# Editing a nanobody against reactive intermediate/imine deaminase

The target was reactive intermediate/imine deaminase.

Target sequence: MKKAVIRTEKGFLSPSPLSQAVRAGGLIFISGQVPVDSKTRQVVSEEFAVQTRFVLESLKGIMDAAGGSLSQIVKTTVFLTDMSRFEEMNQIYREYFPEEPPARTCIGVKELPRKSQVEMEAIALE

Starting nanobody, numbered sequentially rather than by an antibody scheme: QVQLQESGGGLVQAGGSLRVSCAASGRTLDDYTMAWFRQAPGKEREFLAAMIWPKIPVYGDSVRGRFTISRDYAKNSVDLQLDGLRPEDTAVYYCAAYEGFREKRAAEDFDYWGQGTQVTVSS

Here is the predicted structure of the unmutated complex.
Amino acid sequence: MKKAVIRTEKGFLSPSPLSQAVRAGGLIFISGQVPVDSKTRQVVSEEFAVQTRFVLESLKGIMDAAGGSLSQIVKTTVFLTDMSRFEEMNQIYREYFPEEPPARTCIGVKELPRKSQVEMEAIALE
Amino acid sequence: QVQLQESGGGLVQAGGSLRVSCAASGRTLDDYTMAWFRQAPGKEREFLAAMIWPKIPVYGDSVRGRFTISRDYAKNSVDLQLDGLRPEDTAVYYCAAYEGFREKRAAEDFDYWGQGTQVTVSS
């Protein structure tokens, strides 16, 4: 089975050697979404809540382009530069995954691209 | 180029509410950050709120939860609900737009402007 690339302007479009998302083996693998405007390559806001919503909206935009929805996501990985923001992230995150949320890993990291405060990657069913 | 037209201003008693609307034409708003500013006589334009695509709101400190920005995709508009109005809210309210998704709060960062709509709050 060959891999198929998914690309949309509703998600982060990186100049780096990666695909925004890939279909393979009945799954969709979504590259880490950062709260960065693809054209200006700057974070969309200094506010954590705005960054978090932007990342989740980017995941949604990619799933929409794939012909699916957020309910097909089965795994997320959440990267935070400040774990004290964990509960604030949860409050926003549950708006996007209100029922049967995906499996999740959330970890603290030293830094993220463009001084982002949050990044999320995901795996979804086709 | 996007063209912006405000509406909904008027005279209202203190404690009252108004809804101002910013309709866009010429382009869809999908690639724009939209914002509301106001300018009282003798003052600089003050940032009130912005709508980052697709519908992520950001608020200026002075509005303190009294104003609510919202987006109407069907009307291709961005609206500002003004609640709990006070005489010091009297100003011309301006809609502005910038192509991009970065939160910006300074008037000089915005490229497109409406003509403004007057809001007058009487005591």
């Amino acid at each position: 089975m060959k891999k198929a690339v998914i690309r949309t302007e509703k998600g982060f479009l990186s100049p780096s050697p990666l695909s925004q998302a890939v279909r393979a083996g009945g799954l969709i693998f979504i590259s880490g979404q950062v709260p960065v405007d693809s054209k200006t390559r700057q974070v969309v806001s200094e506010e954590f809540a705005v960054q978090t919503r932007f990342v989740l909206e980017s995941l949604k935009g990619i799933m929409d382009a794939a012909g699916g929805s957020l309910s097909q996501i089965v795994k997320t990985t959440v990267f935070l530069t400040d774990m004290s923001r964990f509960e604030e992230m949860n409050q926003i995150y549950r708006e996007y995954f209100p029922e049967e949320p995906p499996a999740r890993t959330c970890i603290g990291v030293k830094e993220l691209p463009r001084k982002s405060q949050v990044e999320m990657e995901a795996i979804a069913l086709e | 180029q996007v063209q912006l037209q405000e509406s909904g201003g008027g005279l209202v008693q203190a404690g009252g509410s108004l809804r101002v609307s910013c309709a866009a034409s010429g382009r869809t708003l999908d690639d724009y950050t939209m914002a509301w500013f106001r300018q009282a006589p003798g003052k600089e334009r003050e940032f009130l709120a912005a709508m980052i695509w697709p519908k992520i709101p950001v608020y200026g400190d002075s509005v303190r939860g009294r104003f609510t920005i919202s987006r109407d995709y069907a009307k291709n508009s961005v609206d500002l609900q003004l609640d709990g109005l006070r005489p010091e809210d009297t100003a011309v309210y301006y809609c502005a737009a910038y192509e991009g998704f970065r939160e910006k709060r300074a008037a000089e960062d915005f490229d497109y402007w409406g003509q403004g709509t007057q809001v007058t709050v009487s005591s």

All structures and effects described here were computed, not measured experimentally.

## Trial 1: R102->H

R102->H, in CDR3, was predicted to be neutral, and the starting design remained the parent. The arginine lay against target Q42, hydrogen-bonded to the backbone of target V43 and formed a salt bridge with target E46. Histidine kept the first two interactions and traded the salt bridge for a hydrogen bond to Q42, suggesting that the ion pair was replaceable.

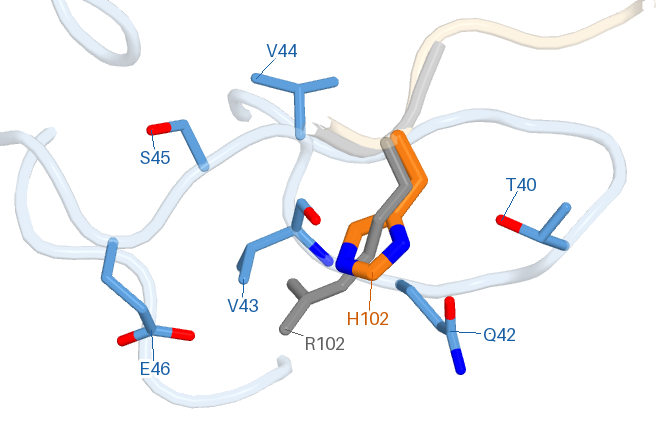
R102->H, with the old side chain in gray, the new one in orange and target residues including Q42, V43 and E46 in blue. Dashes in these pictures mark polar contacts in a single prediction; the text counts only contacts that most of the models share.

## Trial 2: I56->P

The calculation strongly disfavored I56->P, and the edit was dropped. This CDR2 isoleucine rested on a helical patch of the target formed by V50, R53, F54 and E57. With proline, the nanobody could not be placed reliably. Proline has less reach and restricts the backbone, so it may have spoiled both the packing and the loop's shape.

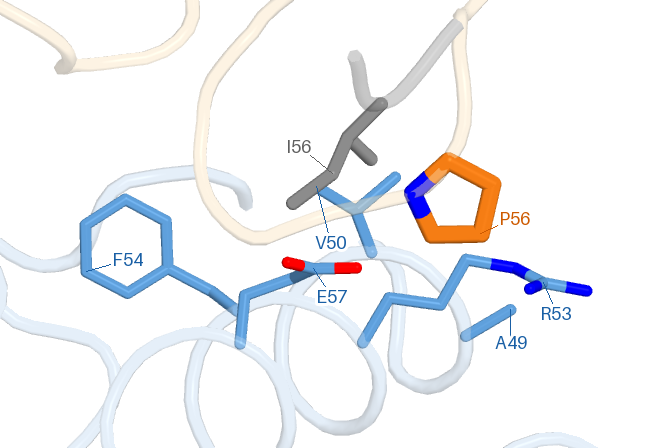
I56->P superposed on the parent's pose, beside target V50, R53, F54 and E57.

## Trial 3: G100->N + R102->F

G100->N + R102->F was predicted to be deleterious and was not kept. In the parent's CDR3, G100 only grazed target D37, while R102 made polar contacts with target V43 and E46. A phenylalanine side chain can supply neither, and asparagine allows less backbone freedom than glycine. Either change could have mattered, and the variant gave no dependable model to inspect.

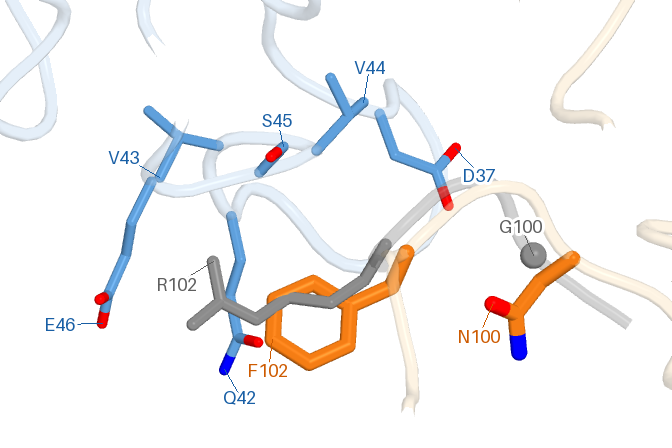
G100->N + R102->F with target D37, Q42, V43 and E46.

## Trial 4: D30->S + W53->L

The pair D30->S + W53->L was disfavored by the calculation, leaving the parent unchanged. D30, in CDR1, had no persistent contact with the target, whereas W53, in CDR2, leaned on target K10. Removing a broad aromatic face from the lysine's aliphatic stem seemed the likelier cause, but the variant's placement was uncertain and this trial did not separate the edits.

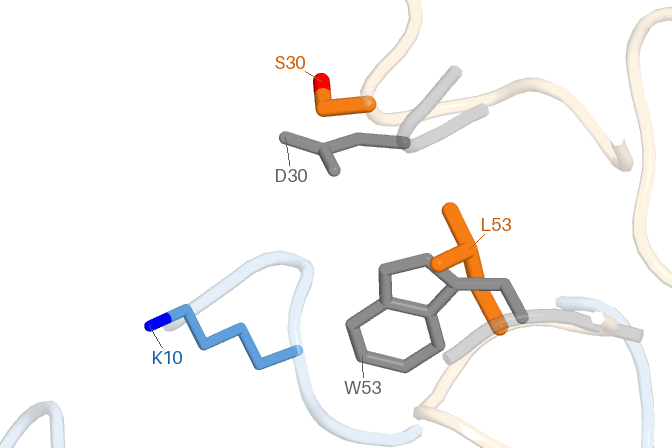
D30->S + W53->L with target K10.

## Trial 5: W53->Y + R105->F

W53->Y + R105->F was predicted to be strongly deleterious and was discarded. Tyrosine offered a smaller ring where tryptophan had met target K10, and phenylalanine removed the CDR3 charge that had paired with target E47. No convincing complex emerged, so whether tyrosine alone would have been tolerated remained open.

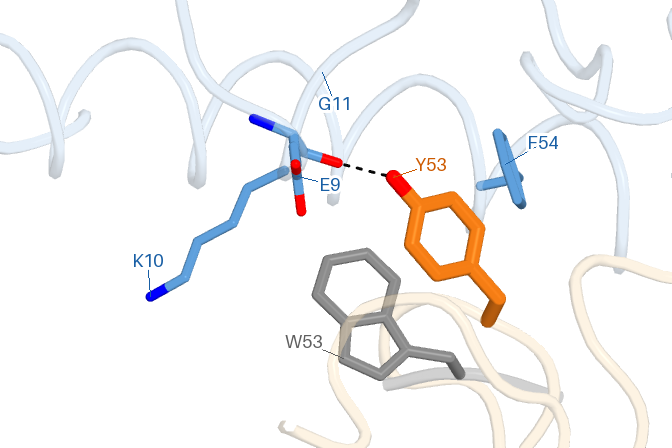
W53->Y near target E9, K10 and F54.

## Trial 6: K55->R + G100->Q

The calculation favored K55->R + G100->Q, and this variant became the parent. In CDR2, K55 had scarcely reached target E57; arginine lay against it and formed a salt bridge, although it also approached the like-charged target K60. In CDR3, glutamine packed against target T40, where glycine had only brushed target D37. Both side chains plausibly helped by engaging more of the target surface, but their shares could not be separated.

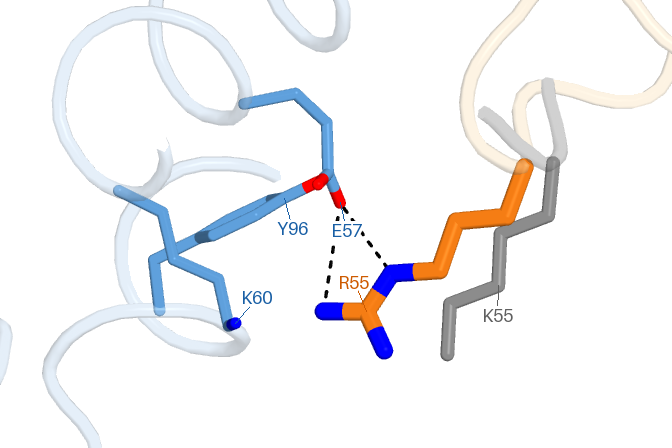
K55->R with target E57, K60 and Y96.

## Trial 7: W53->L

On its own, W53->L was predicted to be strongly deleterious, so tryptophan stayed. The parent's indole rested against target K10, while the leucine variant had no well-defined binding position. Hydrophobicity alone was apparently insufficient here, and the size and flatness of the ring probably mattered.

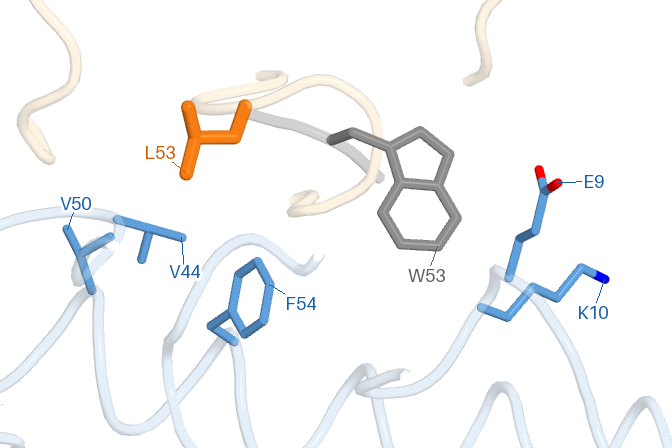
W53->L among target E9, K10, V44, V50 and F54.

## Trial 8: F101->L

F101->L was predicted to be beneficial and was carried forward. Like phenylalanine, this CDR3 leucine made a backbone hydrogen bond to target D37 and packed against target D37 and F54. The only addition was a seemingly unfavorable approach of nanobody D31 to target E9, both acidic. The contacts therefore did not explain the gain, though the smaller, branched side chain may have fitted the space more comfortably.

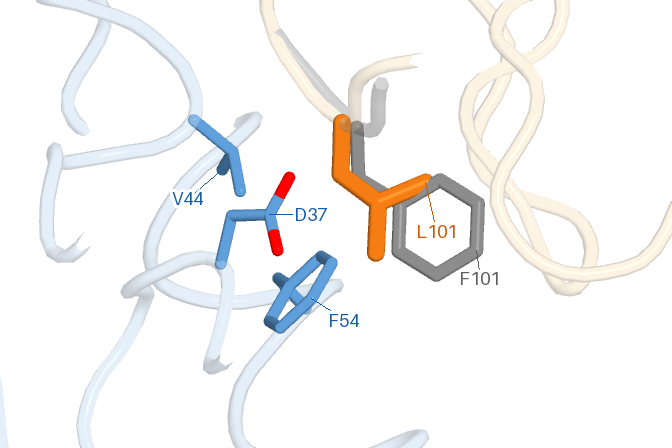
F101->L with target D37, V44 and F54.

## Trial 9: I56->V + Y98->L

I56->V + Y98->L was favored by the calculation, and both edits entered the parent. Valine preserved the contacts with target V50, R53, F54 and E57, and nanobody V58 now also met target V50. Trimming one carbon may have let CDR2 settle better against the helix. Position 98, in CDR3, had no lasting target contact before or after, but an indirect contribution through loop shape could not be excluded.

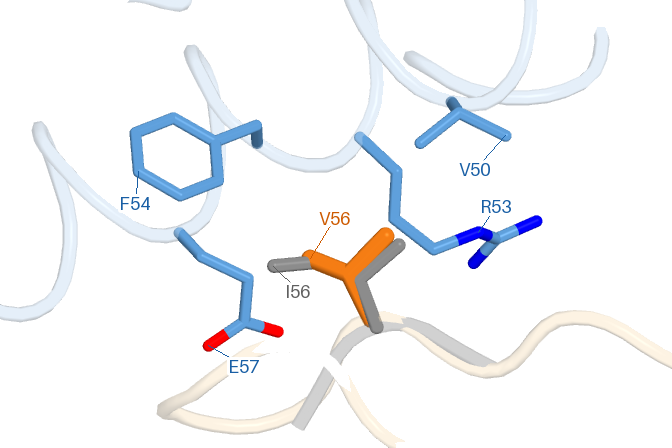
I56->V beside target V50, R53, F54 and E57.

## Trial 10: R105->Y

The calculation strongly disfavored R105->Y, and arginine was retained. R105 had paired with target E47 in the starting design, but it had no consistent target contact in this parent. Even so, the tyrosine variant could not be positioned with confidence. Direct contacts did not account for this; the arginine may have supported the CDR3 conformation or complemented the acidic target loop from a distance.

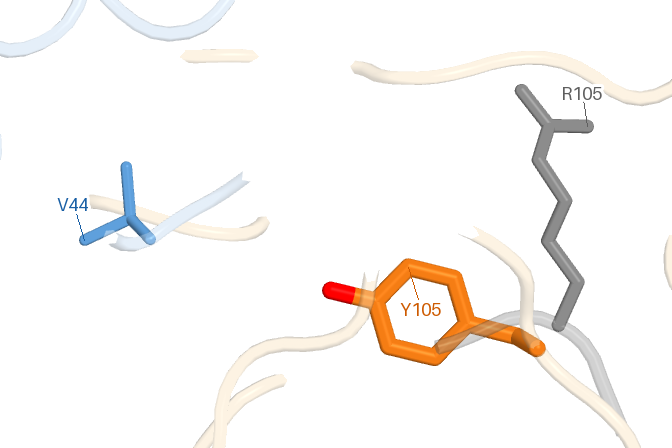
R105->Y superposed on the parent's pose, with target V44.

## Trial 11: E103->I

E103->I was predicted to be strongly deleterious and was set aside. This CDR3 glutamate made a main-chain hydrogen bond with the backbone of target V44, and both touched and hydrogen-bonded to target S45. Isoleucine kept the backbone bond and the packing but lost the hydrogen bond to S45.

Elsewhere, nanobody V58 left target V50, while nanobody I52 met target V44 and R105 regained its salt bridge with target E47. Those gains did not compensate, suggesting that the bond to the serine, the seating of CDR2 or both mattered more.

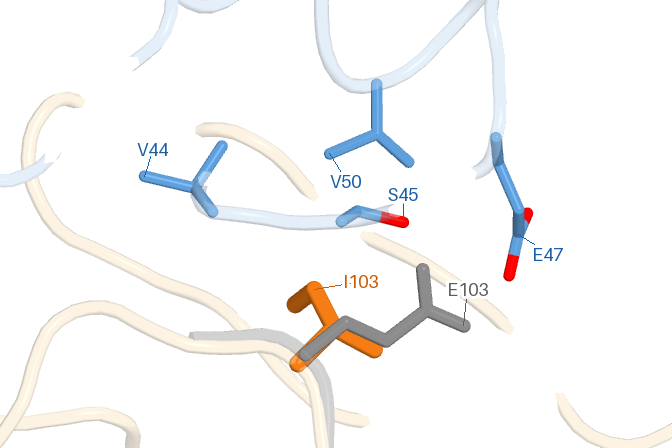
E103->I with target V44, S45, E47 and V50.

## Trial 12: W53->L + E103->I

Together, W53->L + E103->I were disfavored by the calculation, and the parent stood. W53 had covered target E9 and K10, whereas leucine merely grazed target F54. I103 again lost the hydrogen bond to target S45, with the same shifts at nanobody I52, V58 and R105. The penalty was milder than for either edit alone, although W53->L had been tested alone on an earlier parent. The contacts offered no clear reason for that.

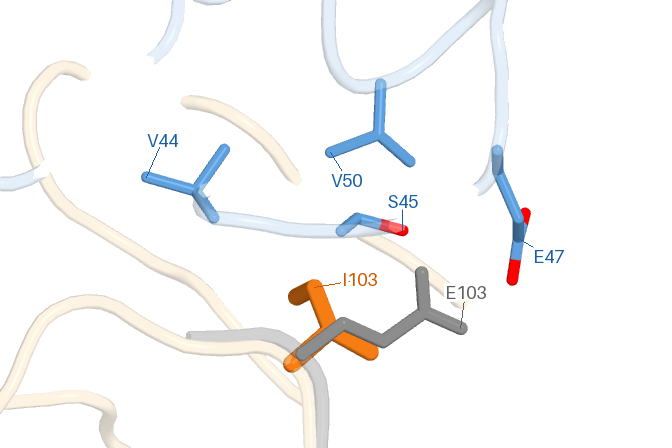
E103->I in the double variant, near target V44, S45, E47 and V50.

## Trial 13: W53->L + R105->Y

A strongly deleterious effect was predicted for W53->L + R105->Y, which was not adopted. The pair removed the ring lying against target E9 and K10 along with the positive charge at nanobody position 105. No reliable arrangement of the complex was found, as with each of these edits singly.

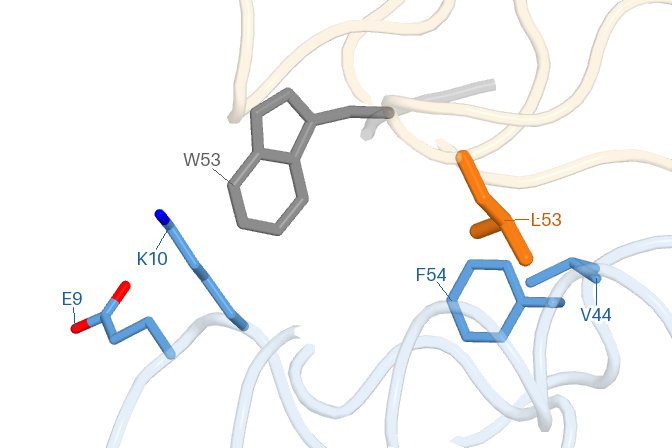
W53->L in the variant overlaid on the parent's pose, with target E9, K10, V44 and F54.

## Trial 14: E103->I + R105->Y

E103->I + R105->Y was strongly disfavored by the calculation, and neither edit was kept. The earlier I103 variants had retained a defined pose in which nanobody R105 paired with target E47, but this one had no trustworthy pose. Perhaps that salt bridge had served as a fallback once the hydrogen bond to target S45 was gone, although R105->Y alone had been enough to unsettle the model.

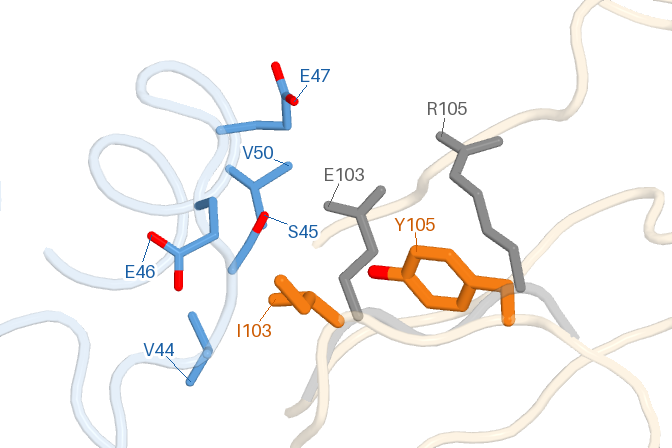
E103->I + R105->Y overlaid on the parent's pose, beside target V44, S45, E46 and E47.

## Trial 15: Q100->Y + L101->A

Q100->Y + L101->A was predicted to be deleterious, so the parent was retained. Q100 by now only skimmed target D37, T40 and Q42, and tyrosine packed against T40. Alanine kept the interactions with target D37 but no longer reached target F54. Target K39 also lost its salt bridge with nanobody D31 and gained a backbone hydrogen bond from nanobody E99. Lost hydrophobic contact with F54 was a plausible cause, though neither edit was tested alone.

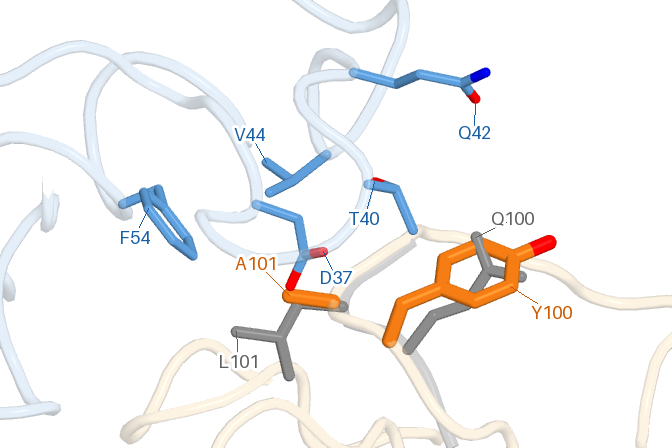
Q100->Y + L101->A with target D37, T40, Q42 and F54.

## The resulting design

The best design carried K55->R + I56->V + Y98->L + G100->Q + F101->L. The calculation strongly favored it over the start, with moderate confidence in the modelled interface.

Final sequence: QVQLQESGGGLVQAGGSLRVSCAASGRTLDDYTMAWFRQAPGKEREFLAAMIWPRVPVYGDSVRGRFTISRDYAKNSVDLQLDGLRPEDTAVYYCAALEQLREKRAAEDFDYWGQGTQVTVSS

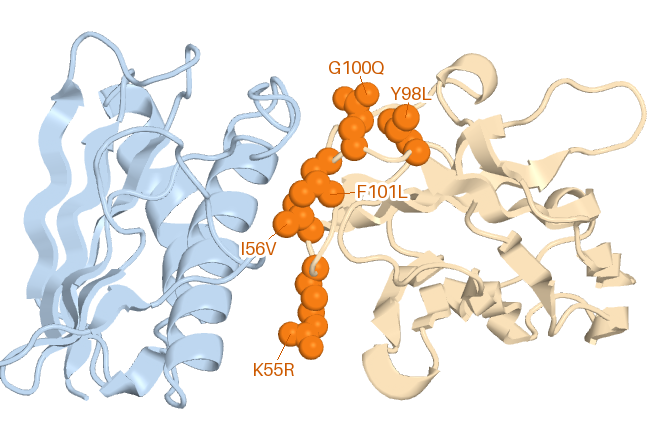
The whole final complex, with the target in pale blue, the nanobody in pale orange and side chains that differ from the start as orange spheres.

## What this target wants from a binder

The predictions favored medium-sized aliphatic side chains against the target helix bearing V50 and F54, supplied by nanobody I52, V56, V58 and L101. Leucine at 101 was the only improvement traced to a single edit. Beside this patch, they favored tryptophan at nanobody position 53, against target E9 and K10.

Along the target loop from D37 to E47, the preference was for polar contacts. Nanobody L101 and E103 made backbone hydrogen bonds to target D37 and V44, E103 also bonded to target S45, and D31 paired with target K39. Position 102 accepted arginine or histidine, both able to hydrogen-bond to the backbone of target V43. Nanobody R55 and Q100 were favored as a pair, although the salt bridge from R55 to target E57 did not persist in the final model.

The calculations argued against proline at nanobody position 56, leucine at 53, isoleucine at 103 and, at least alongside Y100, alanine at 101. They also favored keeping R105 over an aromatic replacement, even when the arginine showed no stable contact with the target.